# Designing a minibinder against a PAC domain-containing protein

The target was a PAC domain-containing protein from Pseudomonadota.

Target sequence: MINSLPPEVLVQVLDALPVRIFWKDRESRFLGCNQRFCDDAGVADPRQFIGKSDFFFYHPDQARAFRDADAEVLFSGVPKLGIEEKLTRADGTIVWLETNKLPLKDEAGNVIGVLGMYHEITERKLAEEERCRVCLRGAAAA

Starting binder sequence: MTEEERILLTLNMDRPQMELLAELPPEEAEEAVENAIRWARREGRSEEDIRRIERAYREGKSYRDYFRRILQ

Computed backbone of the complex, before any changes:
Amino acid sequence: MINSLPPEVLVQVLDALPVRIFWKDRESRFLGCNQRFCDDAGVADPRQFIGKSDFFFYHPDQARAFRDADAEVLFSGVPKLGIEEKLTRADGTIVWLETNKLPLKDEAGNVIGVLGMYHEITERKLAEEERCRVCLRGAAAA
Amino acid sequence: MTEEERILLTLNMDRPQMELLAELPPEEAEEAVENAIRWARREGRSEEDIRRIERAYREGKSYRDYFRRILQ
């Protein structure tokens, strides 16, 4: 017997994951997301995303980049993995993300949307910058 | 500078984005434009130009229709 997870357990699984998860239709409009994604965007309820594009929530430059990456996956059917990109949060804080985007497919294999997930890599990027700054000081002292 | 160019610069948009907003239902265009205005203010873009855009909304209650006129 093949059983689906009860919806309430599935939500708990999505919200327990240490990543931000979202999914979109073929027009790059949100179909859903987990709570961690919603919290990062400064939006109280994941349902507020449904039917809206990135342009409703994010810095316009970043929303354009997200739309264009979605379009690549939607039209190619090929995952785009390891995208390192900046996100400017509502409070102005700039963070670095590592984002994977995958095509969502129906049972027939048709691309019907995009599944996205990301985690923050800001600490790694800042450590890289600090190592570079120290290297440049050492070179100047020499 | 044209009114179109001033709006695109002020809201940090490209023309395709403005064209898409001009085709949305008015309520959706309002939400998207208000998001762009929030970012424009945070970046210190011209408050005079932002208020000009907001005045157009108050007078016509539709950013969608304002942009349609500008794009003609």

All structures and outcomes described here were computed, and none was measured experimentally.

## Round 1: M13→A/N35→K/W39→Y/R42→E

M13→A/N35→K/W39→Y/R42→E on the binder sent predicted binding far below that of the starting design, which remained the current lead. In helix 3, N35 had hydrogen-bonded to the target backbone at F55 and Y58, W39 had rested against Y58, H59, P60 and T88, and R42 had bonded to the A90 backbone. Loop residue M13 had only grazed target R64. The variant could not be placed reliably, and no single change could be blamed.

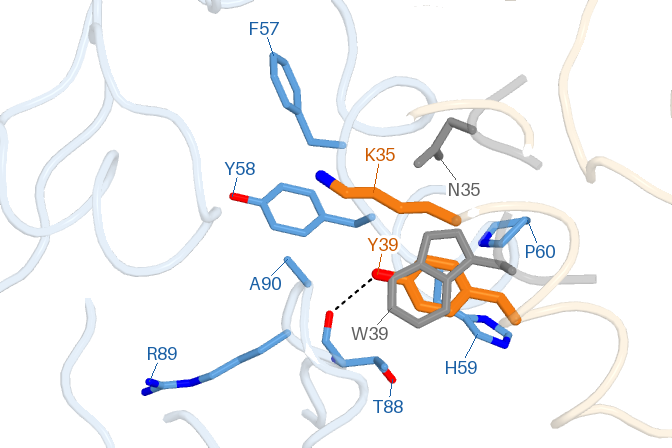
W39→Y and N35→K near target F57, Y58, H59, P60 and T88, with old side chains gray, new ones orange and target residues blue. Each close-up shows one of several predicted models, with close polar atoms joined by dashes; the discussion ignores those that don't recur across predictions.

## Round 2: E31→K/E43→A

If tested, E31→K/E43→A would be expected to fall far behind the current lead. In helix 3, E31 had formed a salt bridge with target K52, and E43 a hydrogen bond with H59. No dependable pose emerged. A lysine might repel K52, and an alanine side chain cannot hydrogen-bond, so either change could have contributed.

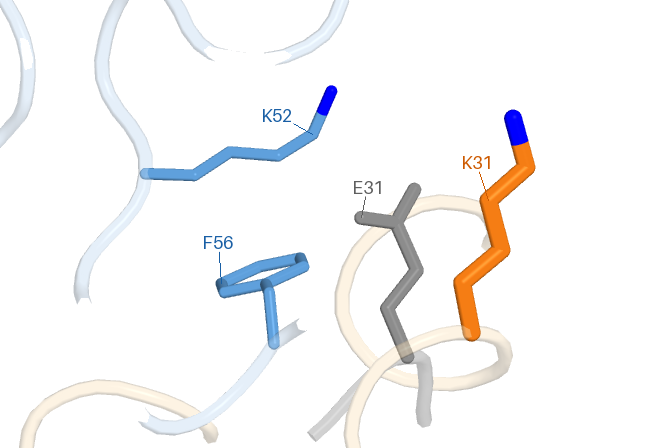
E31→K beside target K52 and F56.

## Round 3: N12→E/E28→M

The N12→E/E28→M variant, built from the current lead, was predicted to be the weaker binder. Loop residue N12 had hydrogen-bonded to target D61 and R64, whereas glutamate held no lasting contact, perhaps repelled by D61. Position 28 in helix 3 moved from target F56 to R29. The binder shifted, bringing its L20 against F55 but losing the contacts of Q17 and the salt bridge of E31.

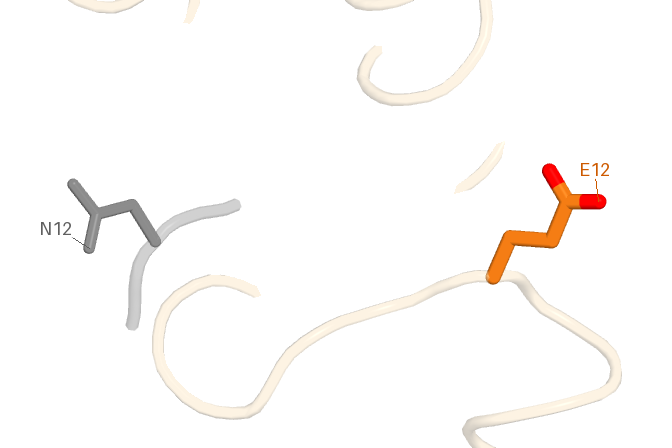
N12→E, with the old binder laid onto the new pose and no target residue near enough to draw.

## Round 4: D14→Q

According to the model, D14→Q severely compromised binding. This loop aspartate had formed a salt bridge with target R64, and the variant found no convincing pose. Glutamine is polar but longer and uncharged, suggesting that a short acidic side chain mattered here.

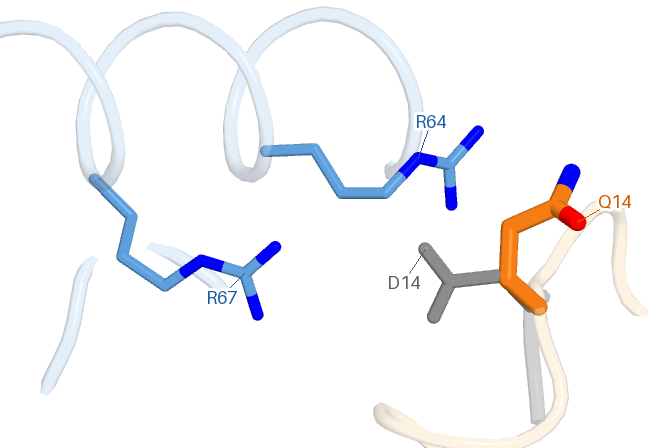
D14→Q near target R64 and R67, with the variant laid onto the earlier pose.

## Round 5: Q17→S/N35→D

Q17→S/N35→D was predicted to leave the binder far less able to bind the target. Q17 in helix 2 had lain against target F55 and hydrogen-bonded to R64, while N35 had bonded to the target backbone. The variant's placement was uncertain. Serine has less reach, and aspartate cannot donate a hydrogen bond to a backbone carbonyl, so both changes were plausible causes.

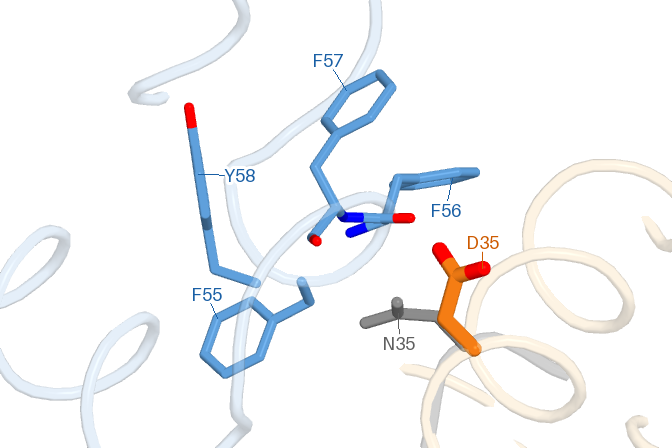
N35→D near target F55, F56, F57 and Y58, with the variant laid onto the earlier pose.

## Round 6: L20→D

In the presence of L20→D, modelled binding was enhanced, and the variant became the current lead. Neither residue at this helix 2 position touched the target consistently, so the contacts did not explain the gain. A longer-range attraction to the target's arginines was one possibility.

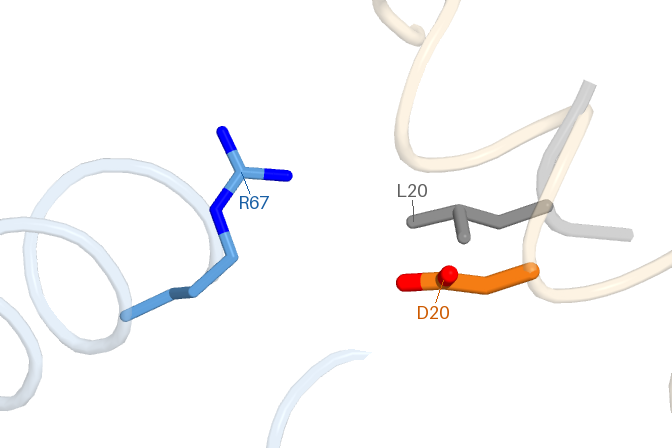
L20→D with target R67.

## Round 7: L24→Q/N35→H/R42→A/E43→D

L24→Q/N35→H/R42→A/E43→D on the binder raised predicted binding over the current lead, and all four changes were carried forward. Loop position 24 traded packing on target F56 for a glancing contact with R29. H35 bonded to the backbone of F56 and Y58, where asparagine had used F55 and Y58, and packed against both F56 and F57. A42 gave up the bond to target A90, while D43 preserved the one to H59. A ring that both packs and hydrogen-bonds may have suited this aromatic stretch, although its contribution was not isolated.

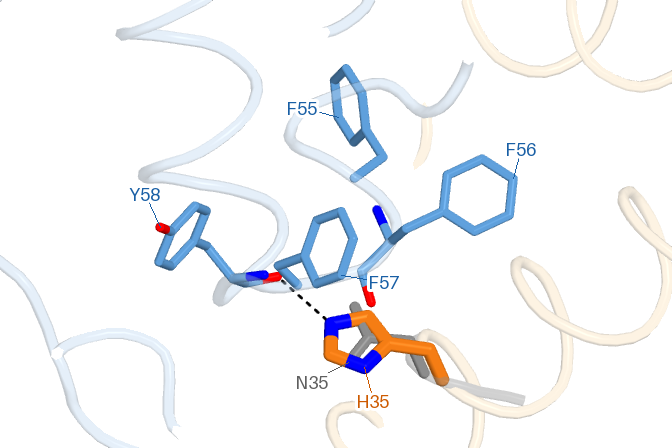
N35→H beside target F55, F56, F57 and Y58.

## Round 8: N12→Q/Q17→H/Q24→T/D43→E

Were N12→Q/Q17→H/Q24→T/D43→E tested, it would be expected to trail the current lead by a wide margin. The changes involved N12's bonds to target D61 and R64, Q17's packing on F55, Q24's light touch on R29 and D43's bond to H59. No reliable complex was obtained. All four replacements were polar, suggesting that polarity without the appropriate shape was insufficient.

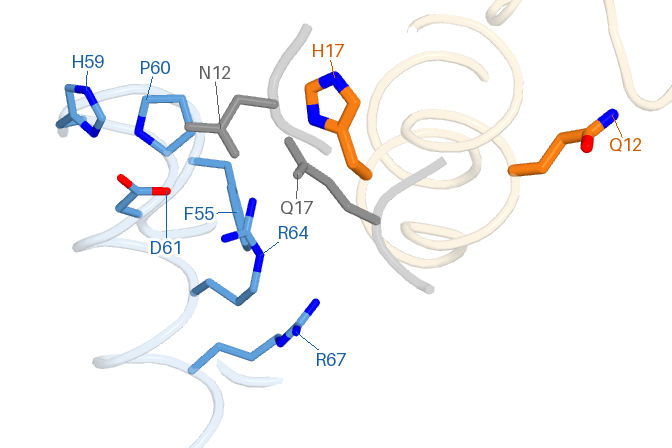
N12→Q and Q17→H near target F55, P60, D61 and R64, with the variant laid onto the earlier pose.

## Round 9: Q17→S/D43→E

Derived from the current lead, the Q17→S/D43→E variant was computed to be much the weaker binder. It lacked a trustworthy pose. Glutamate at position 43 had bonded to target H59 in earlier leads, so suspicion fell more on the short serine, which might not reach F55 as Q17 had.

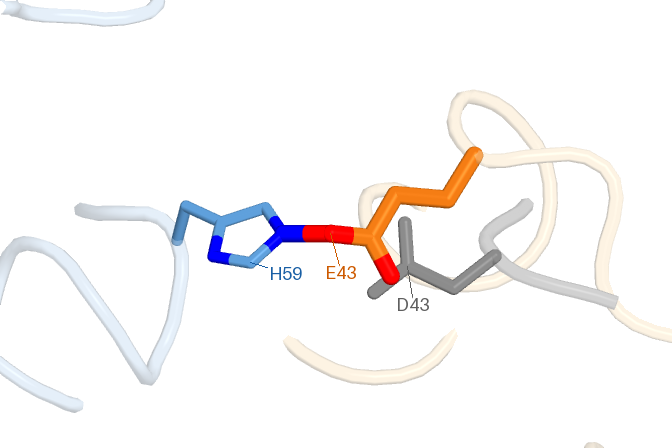
D43→E beside target H59.

## Round 10: Q24→S/H35→Q

By prediction, Q24→S/H35→Q greatly impaired binding. S24 settled against target F56 instead of brushing R29, but Q35 retained none of histidine's backbone bonds or aromatic packing. The binder's E31 also lost its salt bridge to K52. New contacts from binder P16, Q17 and D20 to target R67, R64 and S53, respectively, apparently could not compensate.

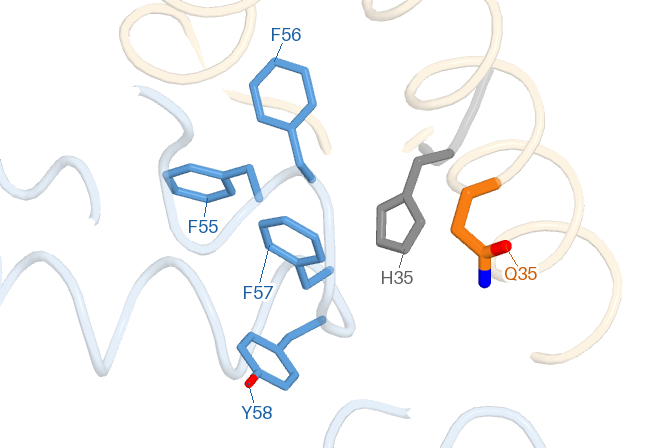
H35→Q beside target F55, F56, F57 and Y58.

## Round 11: N12→D

N12→D was expected to leave the binder much less capable of binding. Aspartate kept the packing on target P60 and the backbone bond to R64, but lost the side-chain bonds to D61 and R64 and placed a negative charge close to D61. Since the two residues are nearly identical in shape, the loss probably arose from exchanging a hydrogen-bond donor for a repulsive charge.

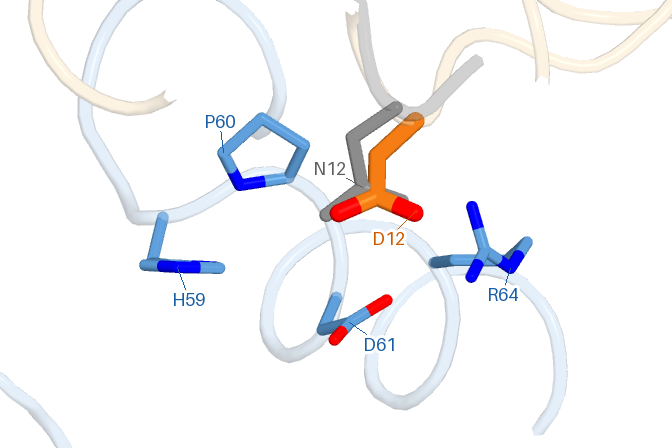
N12→D among target H59, P60, D61 and R64.

## Round 12: E28→N/A32→M

With E28→N/A32→M present, predicted binding improved, and this variant took over as the current lead. In helix 3, N28 packed against target F56, which glutamate had only skimmed in the preceding lead. M32 reached both F55 and F56, where alanine had met only F56. Fuller coverage of these two hydrophobic rings was a likely explanation, though the changes were not tried separately.

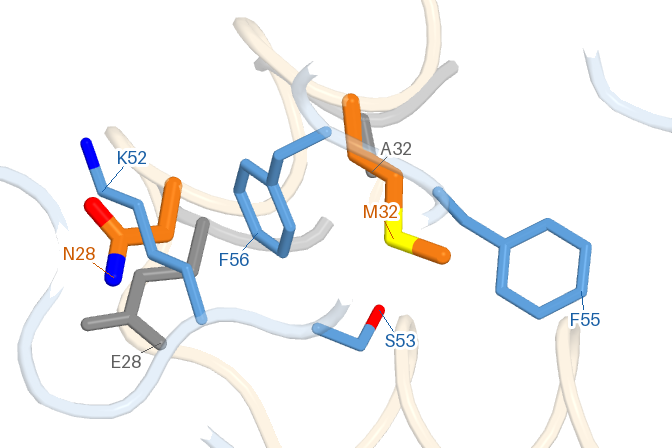
A32→M and E28→N near target K52, S53, F55 and F56.

## Round 13: N28→E/W39→F

N28→E/W39→F on the binder lowered computed binding sharply relative to the current lead. E28 still met target F56, and F39 kept H59 and P60 but exchanged T88 for Y58. Binder Q17 and D20 gained hydrogen bonds, while Q24 lost one to the target's G51 backbone and E31 lost its salt bridge. Earlier leads had tolerated E28, hinting that the smaller ring at position 39 was the costlier change.

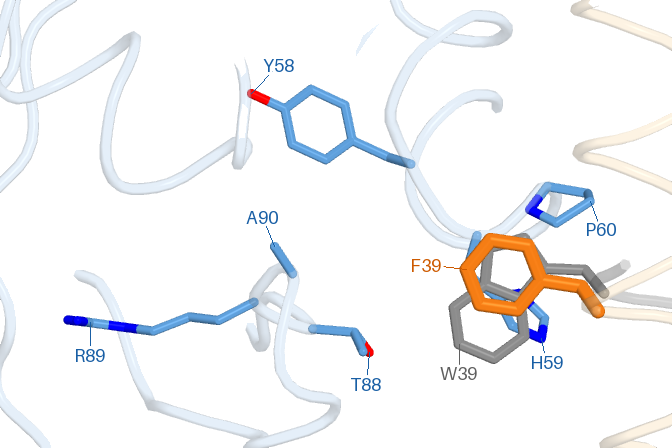
W39→F near target Y58, H59, P60 and T88.

## Round 14: D14→S/H35→I

In a test, D14→S/H35→I would be predicted to rank well below the current lead. D14 had by now paired with both target R64 and R67, whereas serine scarcely reached R64. Isoleucine, whose side chain cannot hydrogen-bond, kept only the packing on F56. The binder shifted, and its E23 and Q24 lost contacts with R29, G51 and F56. Two polar anchors had probably been weakened at once.

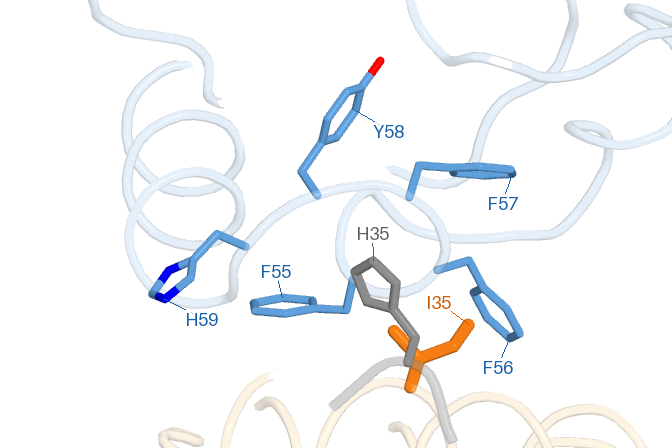
H35→I near target F55, F56, F57 and Y58.

## Round 15: M13→G/D20→A

The M13→G/D20→A variant of the current lead was modelled as a far weaker binder. M13 had hardly touched target R64, but D20 had acquired a salt bridge with R29 in the lead. No pose could be trusted. Removing that charge, or loosening the loop with glycine, might have been responsible.

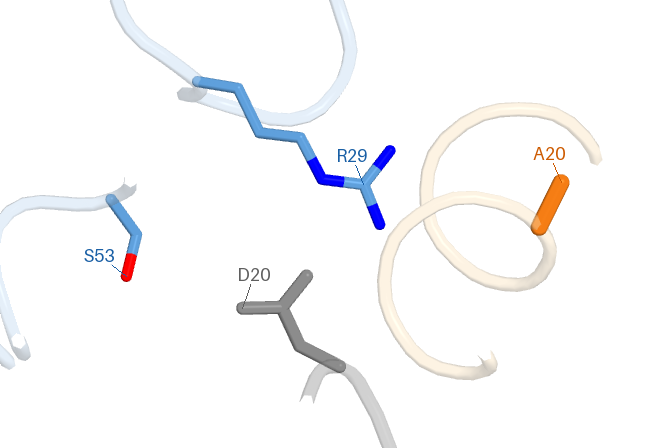
D20→A near target R29 and S53, with the variant laid onto the earlier pose.

## Round 16: N12→H/E23→Y

The calculations indicated that N12→H/E23→Y badly compromised binding. H12 kept the bond to target D61 and the backbone bond to R64, but lost P60 and the side-chain bond to R64. In helix 2, E23's salt bridge with R29 gave way to a faint tyrosine contact. The pose shifted and Q24 released target G51, suggesting that these rings substituted poorly for the amide and the acid.

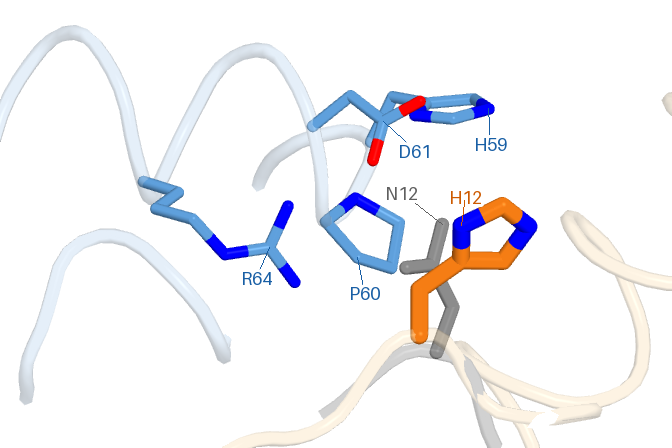
N12→H among target H59, P60, D61 and R64.

## Round 17: Q17→R/E31→M

Q17→R/E31→M was predicted to make the binder far less effective against the target. Q17 had packed on target F55, and E31 had engaged K52 and F56. The variant had no well-defined pose. Methionine could not replace the salt bridge, and arginine brought positive charge toward R64 and R67, so either might have done harm.

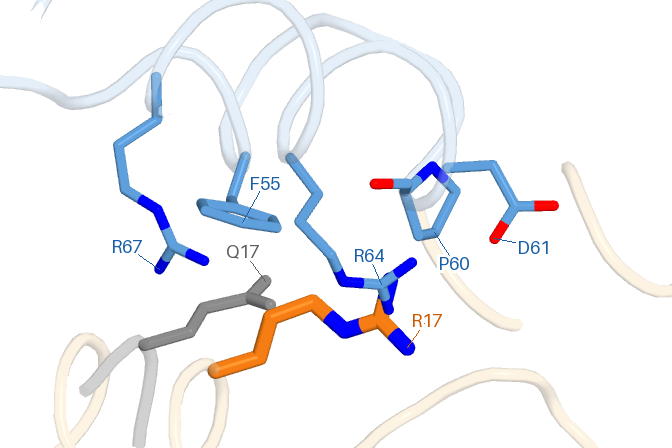
Q17→R near target F55, P60, D61, R64 and R67.

## Round 18: D20→L/Q24→L/N28→E/W39→E

In the presence of D20→L/Q24→L/N28→E/W39→E, modelled binding was greatly diminished. No credible placement resulted. The first three changes restored starting residues, removing the side chains that had paired with target R29, bonded to G51 and packed on F56. The fourth put an acid where tryptophan had covered H59, P60 and T88, a plausible but unisolated cause.

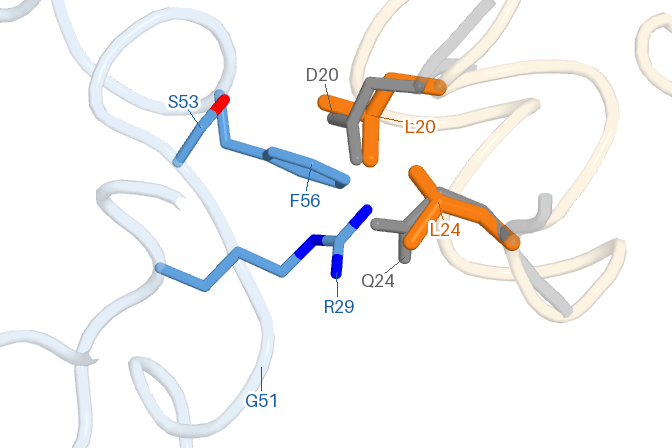
D20→L and Q24→L near target R29, G51, S53 and F56, with the variant laid onto the earlier pose.

## Round 19: Q17→R

Q17→R on the binder brought predicted binding far below the current lead. Glutamine had rested on target F55, whereas the arginine variant could not be positioned with confidence. Repulsion from R64 and R67 might have contributed, but serine and histidine had also appeared only in poorer variants, suggesting that glutamine's size and shape mattered as well.

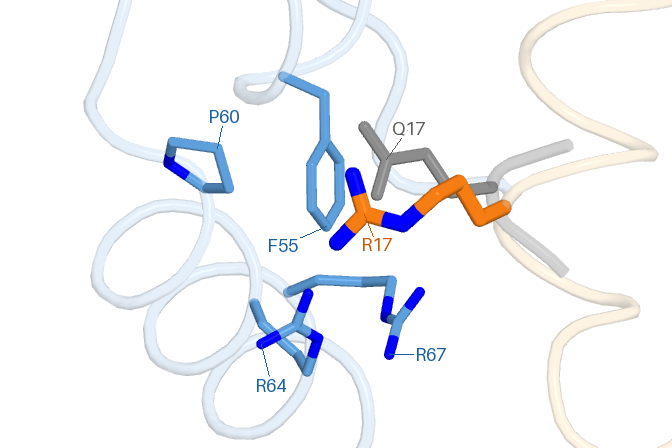
Q17→R near target F55, P60, R64 and R67, with the variant laid onto the earlier pose.

## The best design and what the target favored

The best design came from round 12 and carried L20→D/L24→Q/E28→N/A32→M/N35→H/R42→A/E43→D. It was predicted to bind far better than the starting design, with a confidently modelled interface.

Final binder sequence: MTEEERILLTLNMDRPQMEDLAEQPPENAEEMVEHAIRWARADGRSEEDIRRIERAYREGKSYRDYFRRILQ

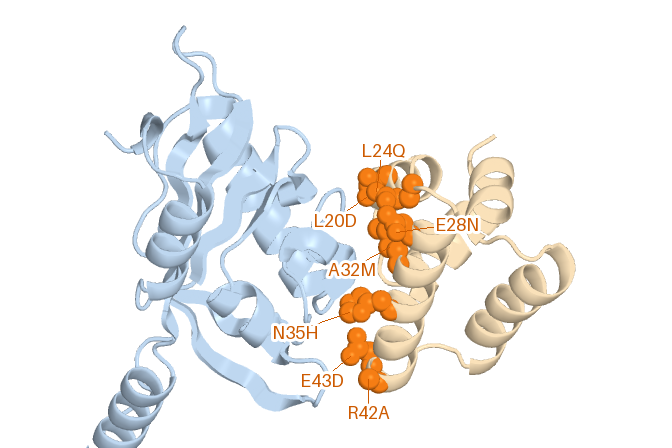
The final complex, with the target pale blue, the binder pale orange and side chains differing from the start as orange spheres.

The predictions favored covering the target's F55–P60 stretch with side chains that packed closely. Binder Q17 and M32 lay on F55, and Q24, N28 and M32 on F56. H35 combined aromatic packing with bonds to the target backbone, and the large ring of W39 spanned H59, P60 and T88.

Around this patch, the predictions favored acids facing the target's basic residues: D14 toward R64 and R67, D20 and E23 toward R29, and E31 toward K52. An acid at binder position 43 bonded to H59, while position 12 called for a short neutral amide beside D61 and R64.

The clearest things to avoid, each shown by a single change, were aspartate at binder position 12, glutamine in place of the acid at 14 and arginine at 17. On the less direct evidence of combined changes, the predictions also disfavored replacing W39, removing the other salt bridges and giving up the backbone hydrogen bonds made by position 35.